Design review of an antibody Fv against a cupin protein

The target is the Cupin type-2 domain-containing protein from Haloquadratum walsbyi.

Target sequence: MGYQVVDPETVTPVDGRPCELRRLSAATELSNIAINKFRAGPGEQLPLAYHYHESQQEAFYILHGTLSVETPTQIVTVETGELPTVDTESPRRSHNSRDAEEDVVALAVGAPAVDDDVVAYDPETEN

Starting Fv, numbered sequentially along its heavy (H:) and light (L:) chains: VH: EVQLLESGGGLVQPGGSLRLSCAASGLTFSSSYLTWVRQAPGKGLEWVSGIRMYSGKTYYADSVKGRFTISRDNSKNTLYLQMNSLRAEDTAVYYCAKFDAELFYFQYWGQGTLVTVSS VL: DIQMTQSPSSLSASVGDRVTITCRSSQGYGIIAAWYQQKPEKAPQSLIYANNYLQSGVPSRFSGSGSGTDFTLTISNLQPEDFATYYCQQQYRRPSTFGGGTKVEIK

All structures and outcomes here are computed predictions, and none has been tested experimentally.

The first mutant is H:E102R/H:L103I/L:Y53F/L:Y92N. In the parent, H:E102 forms salt bridges with the target's R17 and R23 (target residues carry no prefix). H:L103 grazes L48, L:Y53 rests on G16, and L:Y92 covers A49 and A120. The predicted effect on binding is strongly detrimental. No reliable binding pose emerges, perhaps partly because an arginine now faces two arginines.

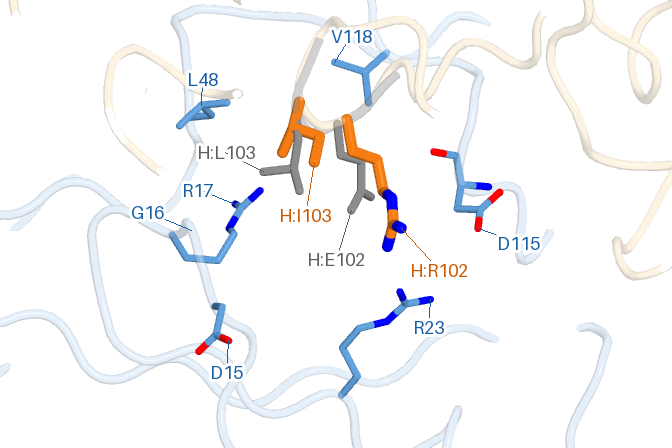
H:E102R and H:L103I near R17, R23 and D115, with old side chains gray, new ones orange and target residues blue. Only one of the repeated predictions is pictured each time, with dashes for its possible hydrogen bonds; only those that persist from model to model count as bonds in the text.

Next is H:Y54K/H:S55T/H:L103Y/L:A50R. H:Y54 lies against S55, P112 and V114, L:A50 meets L48, and the other two make only glancing contact. Following these edits, the modelled complex is far less stable. Its arrangement is uncertain, but placing charges against largely nonpolar patches is a plausible cause.

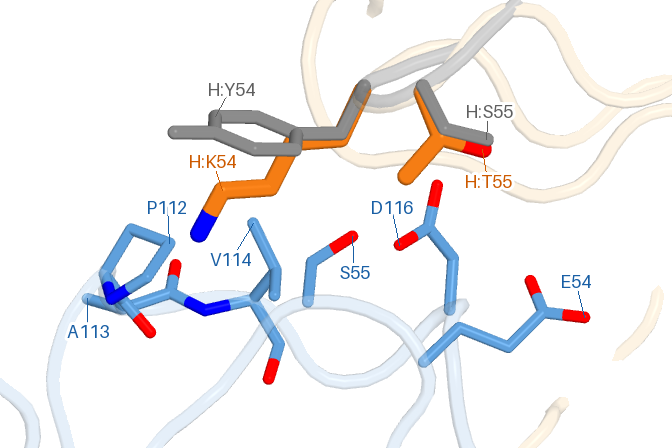
H:Y54K and H:S55T near P112, V114 and D116, overlaid on the parent's pose.

In H:S55T/L:R94N, the serine only brushes the target's S55, while L:R94 pairs with E54 and touches V119. Once these edits are introduced, the Fv is predicted to bind far more weakly. It has no dependable pose, and losing the salt bridge is the likelier explanation.

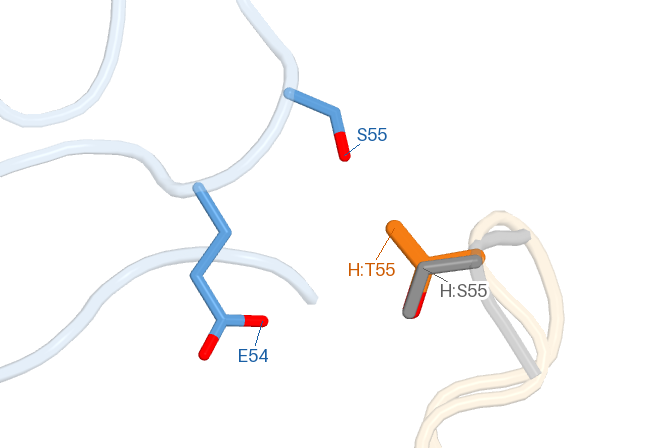
H:S55T beside the target's E54 and S55.

H:A101S/H:L103E/L:I32L/L:R94N alters the same arginine and the residue grazing L48, along with H:A101, which sits on D116, and L:I32, which sits on L48. The computed effect on binding is very unfavorable. Again the Fv cannot be placed with confidence; L:R94N is a suspect shared with the previous mutant.

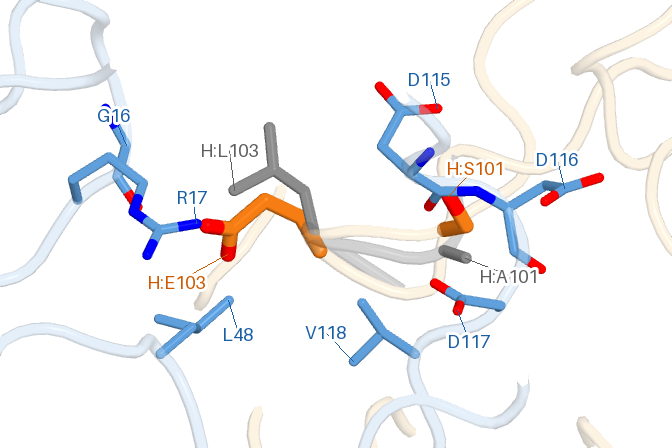
H:A101S and H:L103E near L48, D116 and V118, overlaid on the parent's pose.

H:L103Q/L:G30Y/L:Q91E/L:R93G replaces the lightly engaged H:L103, two residues without steady contacts, and L:R93, a salt-bridge partner of D122. With these edits, the predicted complex is far more stable, and this mutant becomes the parent. L:Y30 in CDR-L1 reaches Y50, R93 and P123, and hydrogen-bonds to E70 and, through its backbone, to D122. H:Q103 settles on L48. The added aromatic surface probably helps outweigh the lost salt bridge, though no edit is isolated.

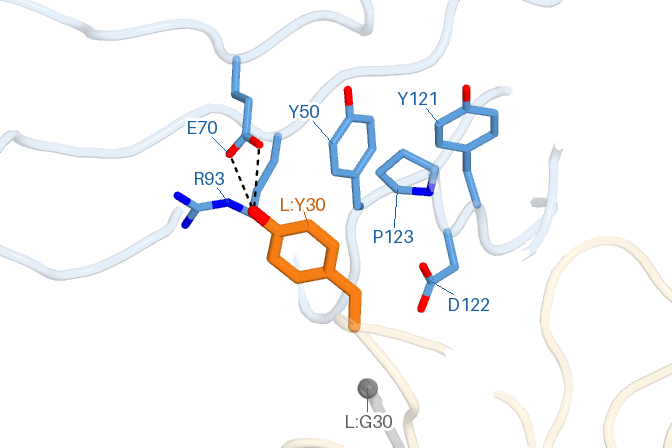
L:G30Y among the target's Y50, E70, R93, D122 and P123.

The next mutant is H:E102D/L:G28P/L:Y53F/L:R94K. Here H:E102 pairs with R23, L:G28 skims D122, E124 and T125, L:Y53 rests on G16, and L:R94 has no steady partner. With the edits in place, the Fv is a weaker predicted binder. H:D102 bridges both R17 and R23 and L:F53 adds D15, but L:P28 loses contact and a bond from H:S32 to D116 disappears. Proline may restrict CDR-L1 unfavorably.

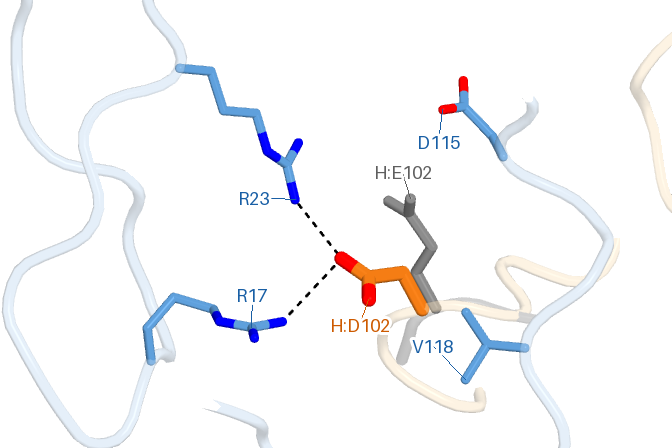
H:E102D near R17, R23 and D115.

L:Y30F/L:Y53P changes the tyrosine bonded to E70 and the one over G16. The modelled effect on binding is detrimental. L:P53 touches D15 and G16, while L:F30 shifts to Q45 and R93, giving up Y50, E70, D122 and P123. The missing hydroxyl may have helped position the ring.

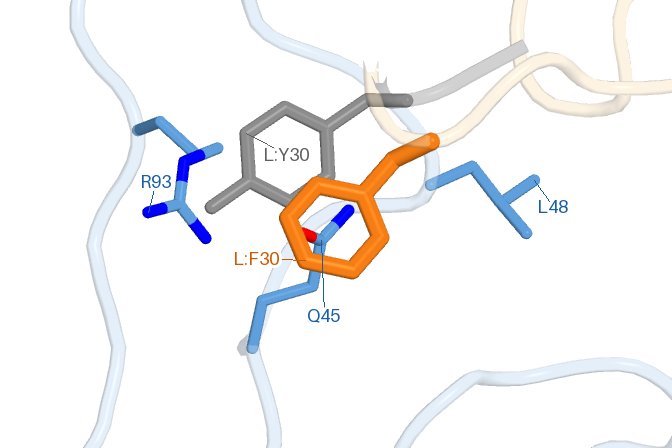
L:Y30F near the target's Q45, L48 and R93, with the parent overlaid on the new pose.

In H:S31Y/L:Y53F, the original serine just reaches D115 and D116, and the tyrosine lies on G16. After these edits, the computed complex is less stable. H:Y31 gains A113 and V114, and L:F53 keeps G16. However, H:S32 loses its bond to D116 and H:D100 comes close to that like charge, which may offset the added packing.

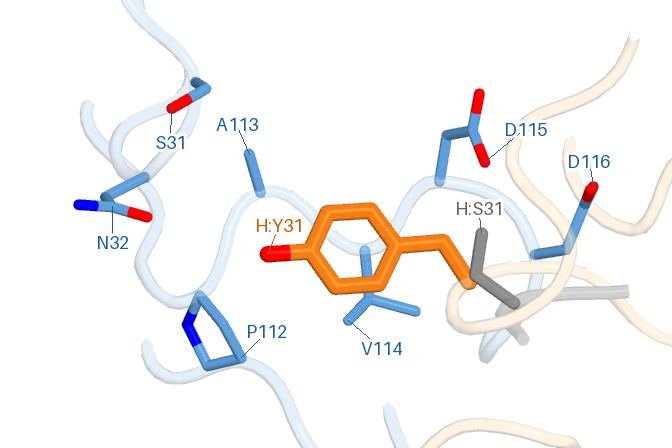
H:S31Y near A113, V114, D115 and D116.

L:G93L/L:R94N edits CDR-L3, where the glycine grazes E126 and the arginine has no steady contact. Once it is introduced, the Fv is expected to be a much weaker binder. L:L93 gains V119, while L:Y92 leaves A120 and H:S32 releases D116. The contacts hardly explain so large a drop; the loop's shape may be disturbed.

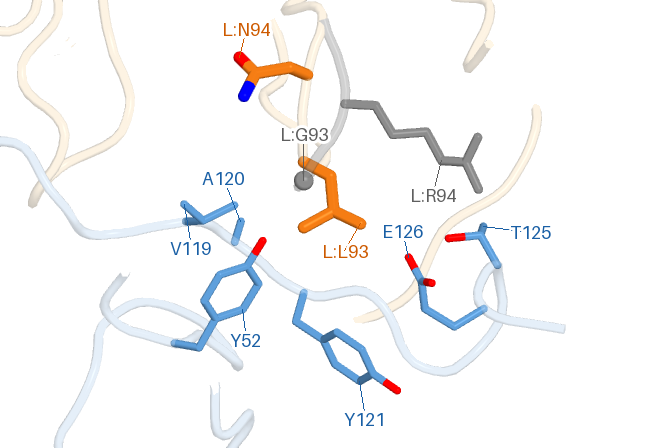
L:G93L and L:R94N near V119, A120 and E126.

In H:D100K/L:I31L, the aspartate has no lasting contact and the isoleucine brushes D122. The predicted effect on binding is favorable, and both edits are carried forward. L:L31 lies against D122 and bonds to it through its backbone, H:K100 just reaches D116, and H:A101 gains V118. Replacing an acid with a base near D115, D116 and D117 plausibly helps too.

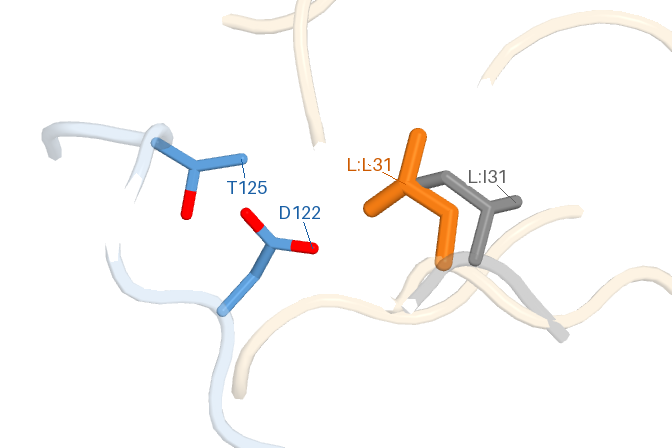
L:I31L beside D122 and T125.

Next comes H:A101S/L:Y29E/L:Y30N/L:E91Q. H:A101 contacts D116 and V118, L:Y29 lies on E124, L:Y30 spans Y50, E70, R93 and P123, and L:E91 skims A120. Following these edits, the modelled complex is less stable. H:S101 adds a hydrogen bond to D116, but L:N30 keeps only its backbone bond to D122, and L:E29 brings a like charge near that aspartate. Lost ring packing and repulsion probably both count.

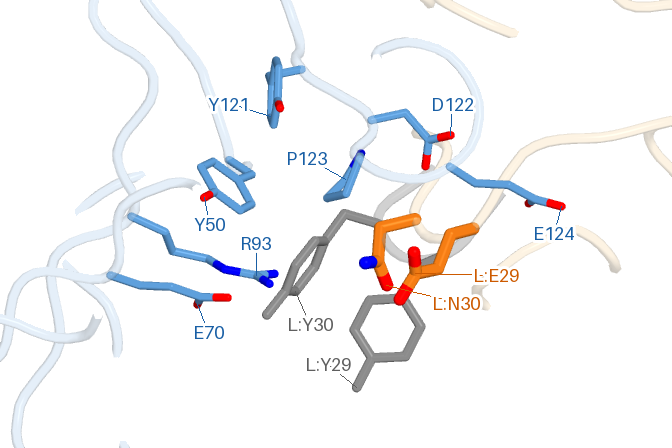
L:Y30N and L:Y29E near Y50, E70, D122 and E124.

L:Y30H/L:Y53L replaces the same broadly engaged L:Y30, together with L:Y53, which now covers G16, R17 and L48. With these edits, the Fv becomes a far weaker predicted binder. L:H30 scarcely reaches D122, L:L53 retains only G16, and neighboring L:L31 and L:Y49 lose hydrogen bonds. The smaller side chains seem unable to support either patch.

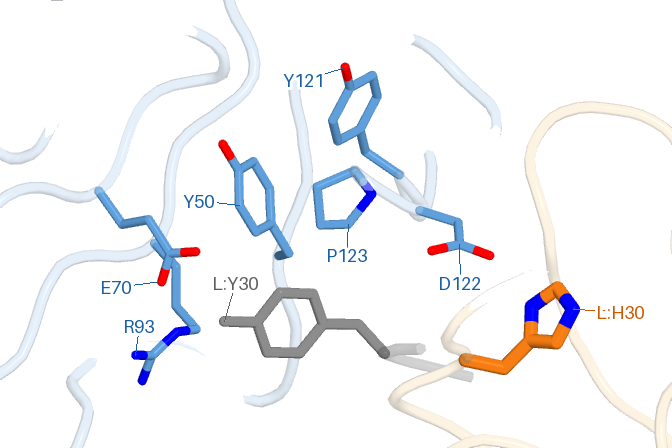
L:Y30H near the target's Y50, E70, R93 and D122.

H:Y33M/L:Y53L combines that light-chain edit with one at a tyrosine grazing D116. The computed effect on binding is unfavorable. H:M33 remains marginal, while L:L53 again gives up R17 and L48, and L:Y49 again loses its bond to G16. The repetition suggests that leucine covers this loop poorly.

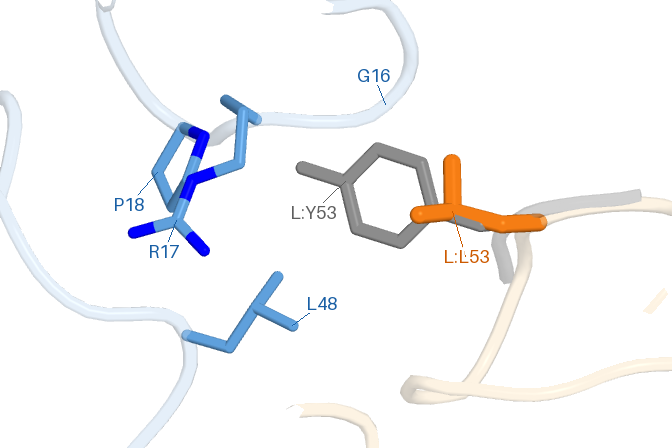
L:Y53L near G16, R17 and L48.

In H:M53G/L:Y92S, the methionine has no steady contact and the tyrosine now only skims A120, T125 and N127. Following these edits, the predicted complex is more stable, making this the new parent. H:G53 bonds to D116 through its backbone, and L:S92 pairs backbone to backbone with D122, although H:E102 loses R23. Trimming idle bulk probably lets the main chains approach.

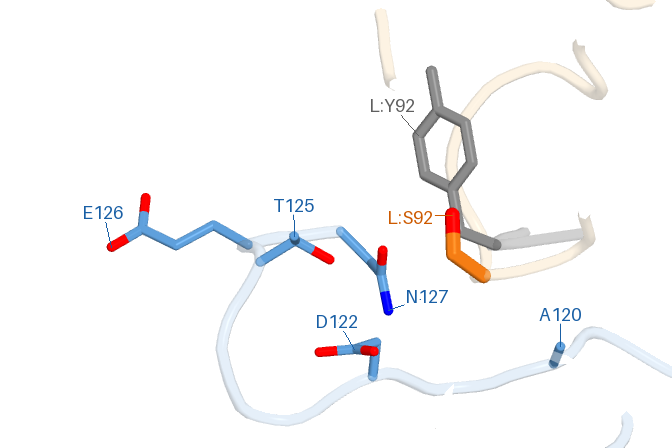
L:Y92S near A120, D122 and T125.

L:L31Y/L:Y49N changes a leucine now just touching D122 and a framework tyrosine bonded to the G16 backbone. Once these edits are made, the Fv is expected to bind much more weakly. Neither new residue holds a contact, and L:Y29 and L:Y30 lose their bonds to D122. Asparagine is probably too short to reach G16, and the new ring may displace CDR-L1.

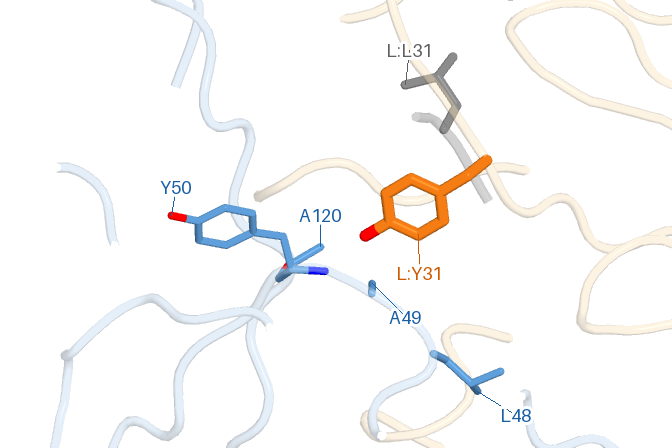
L:L31Y near L48, A49 and Y50, with the parent overlaid on the new pose.

H:A101S/H:Q103E edits CDR-H3, where the alanine meets D116 and V118 and the glutamine meets L48. The predicted effect on binding is about neutral, and the parent stays. Both positions keep their packing, H:S101 bonds to the D116 backbone, and H:E102 regains R23. These polar gains may only repay the cost of shedding water.

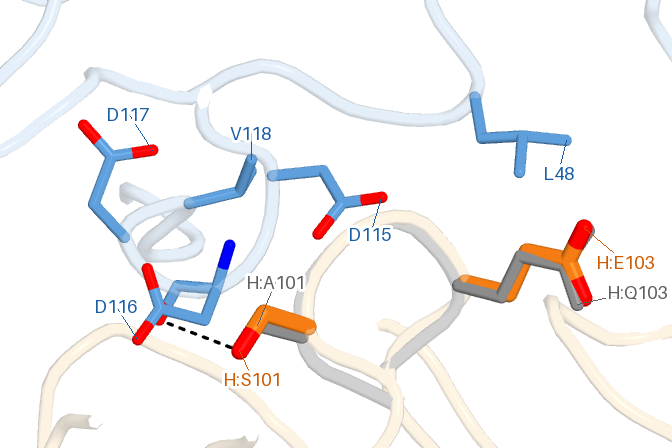
H:A101S and H:Q103E near L48, D116 and V118.

In H:F104T/L:G28D/L:Y29R/L:Y30G, the phenylalanine covers A49, V118 and A120, L:G28 and L:Y29 hold E124, and L:Y30 lies on Y50 and P123. After these edits, the modelled complex is far less stable. All four replacements make only fleeting contact, probably because three packing rings and the backbone bonds to D122 and E124 vanish together.

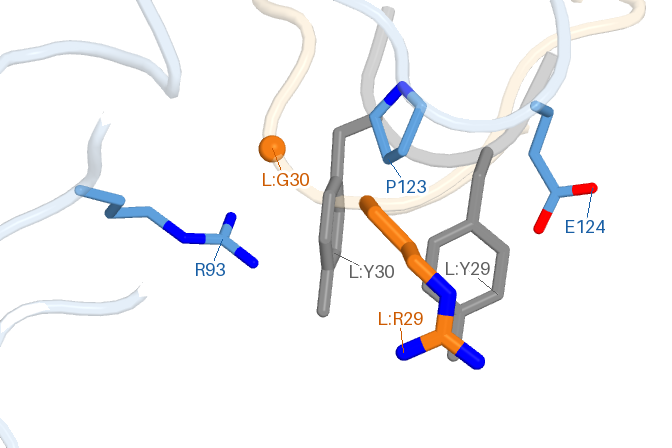
L:Y29R and L:Y30G near the target's R93, P123 and E124, with the parent overlaid on the new pose.

The best design overall is the remaining parent, which carries H:M53G/H:D100K/H:L103Q/L:G30Y/L:I31L/L:Q91E/L:Y92S/L:R93G. It has a confidently modelled interface and is predicted to bind far better than the start.

Its sequence is: VH: EVQLLESGGGLVQPGGSLRLSCAASGLTFSSSYLTWVRQAPGKGLEWVSGIRGYSGKTYYADSVKGRFTISRDNSKNTLYLQMNSLRAEDTAVYYCAKFKAEQFYFQYWGQGTLVTVSS VL: DIQMTQSPSSLSASVGDRVTITCRSSQGYYLIAAWYQQKPEKAPQSLIYANNYLQSGVPSRFSGSGSGTDFTLTISNLQPEDFATYYCQQESGRPSTFGGGTKVEIK

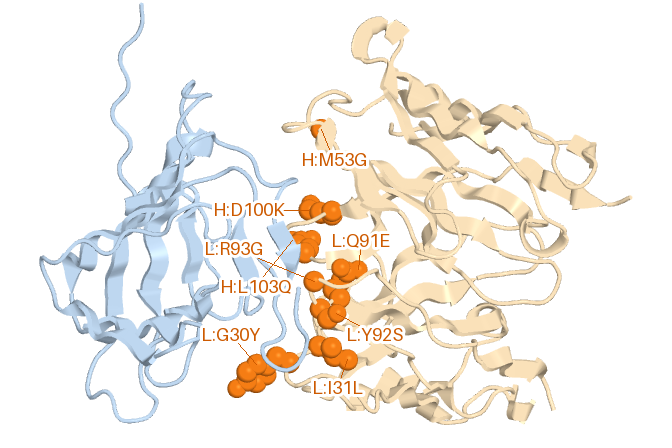
The whole final complex, with the target pale blue, the Fv pale orange and side chains that differ from the start as orange spheres.

The predictions favor a binder that follows the target's acidic stretch from D116 to E124 with backbone hydrogen bonds. H:G53 and H:Y54 hold D116, while L:G28, L:Y29, L:Y30, L:S92 and L:G93 hold A120, D122 and E124. Small residues suit H:53, L:28, L:92 and L:93. Around these bonds, the models favor aromatic cover: L:Y30 on Y50 and P123, L:Y53 on G16, R17 and L48, H:Y54 on P112 and V114, and H:F104 on A49, V118 and A120. H:R52 and H:Y59 supply charged and polar partners for E54, L:Y49 reaches the G16 backbone, and lysine appears to suit H:100.

The predictions argue against replacing L:Y30, L:Y53 or L:R94, since every such mutant fares worse, and against a ring at L:31 or an acid at L:29. Extra salt bridges to R17 and R23 bring no evident gain. Because the edits always come in groups, each of these preferences remains an inference.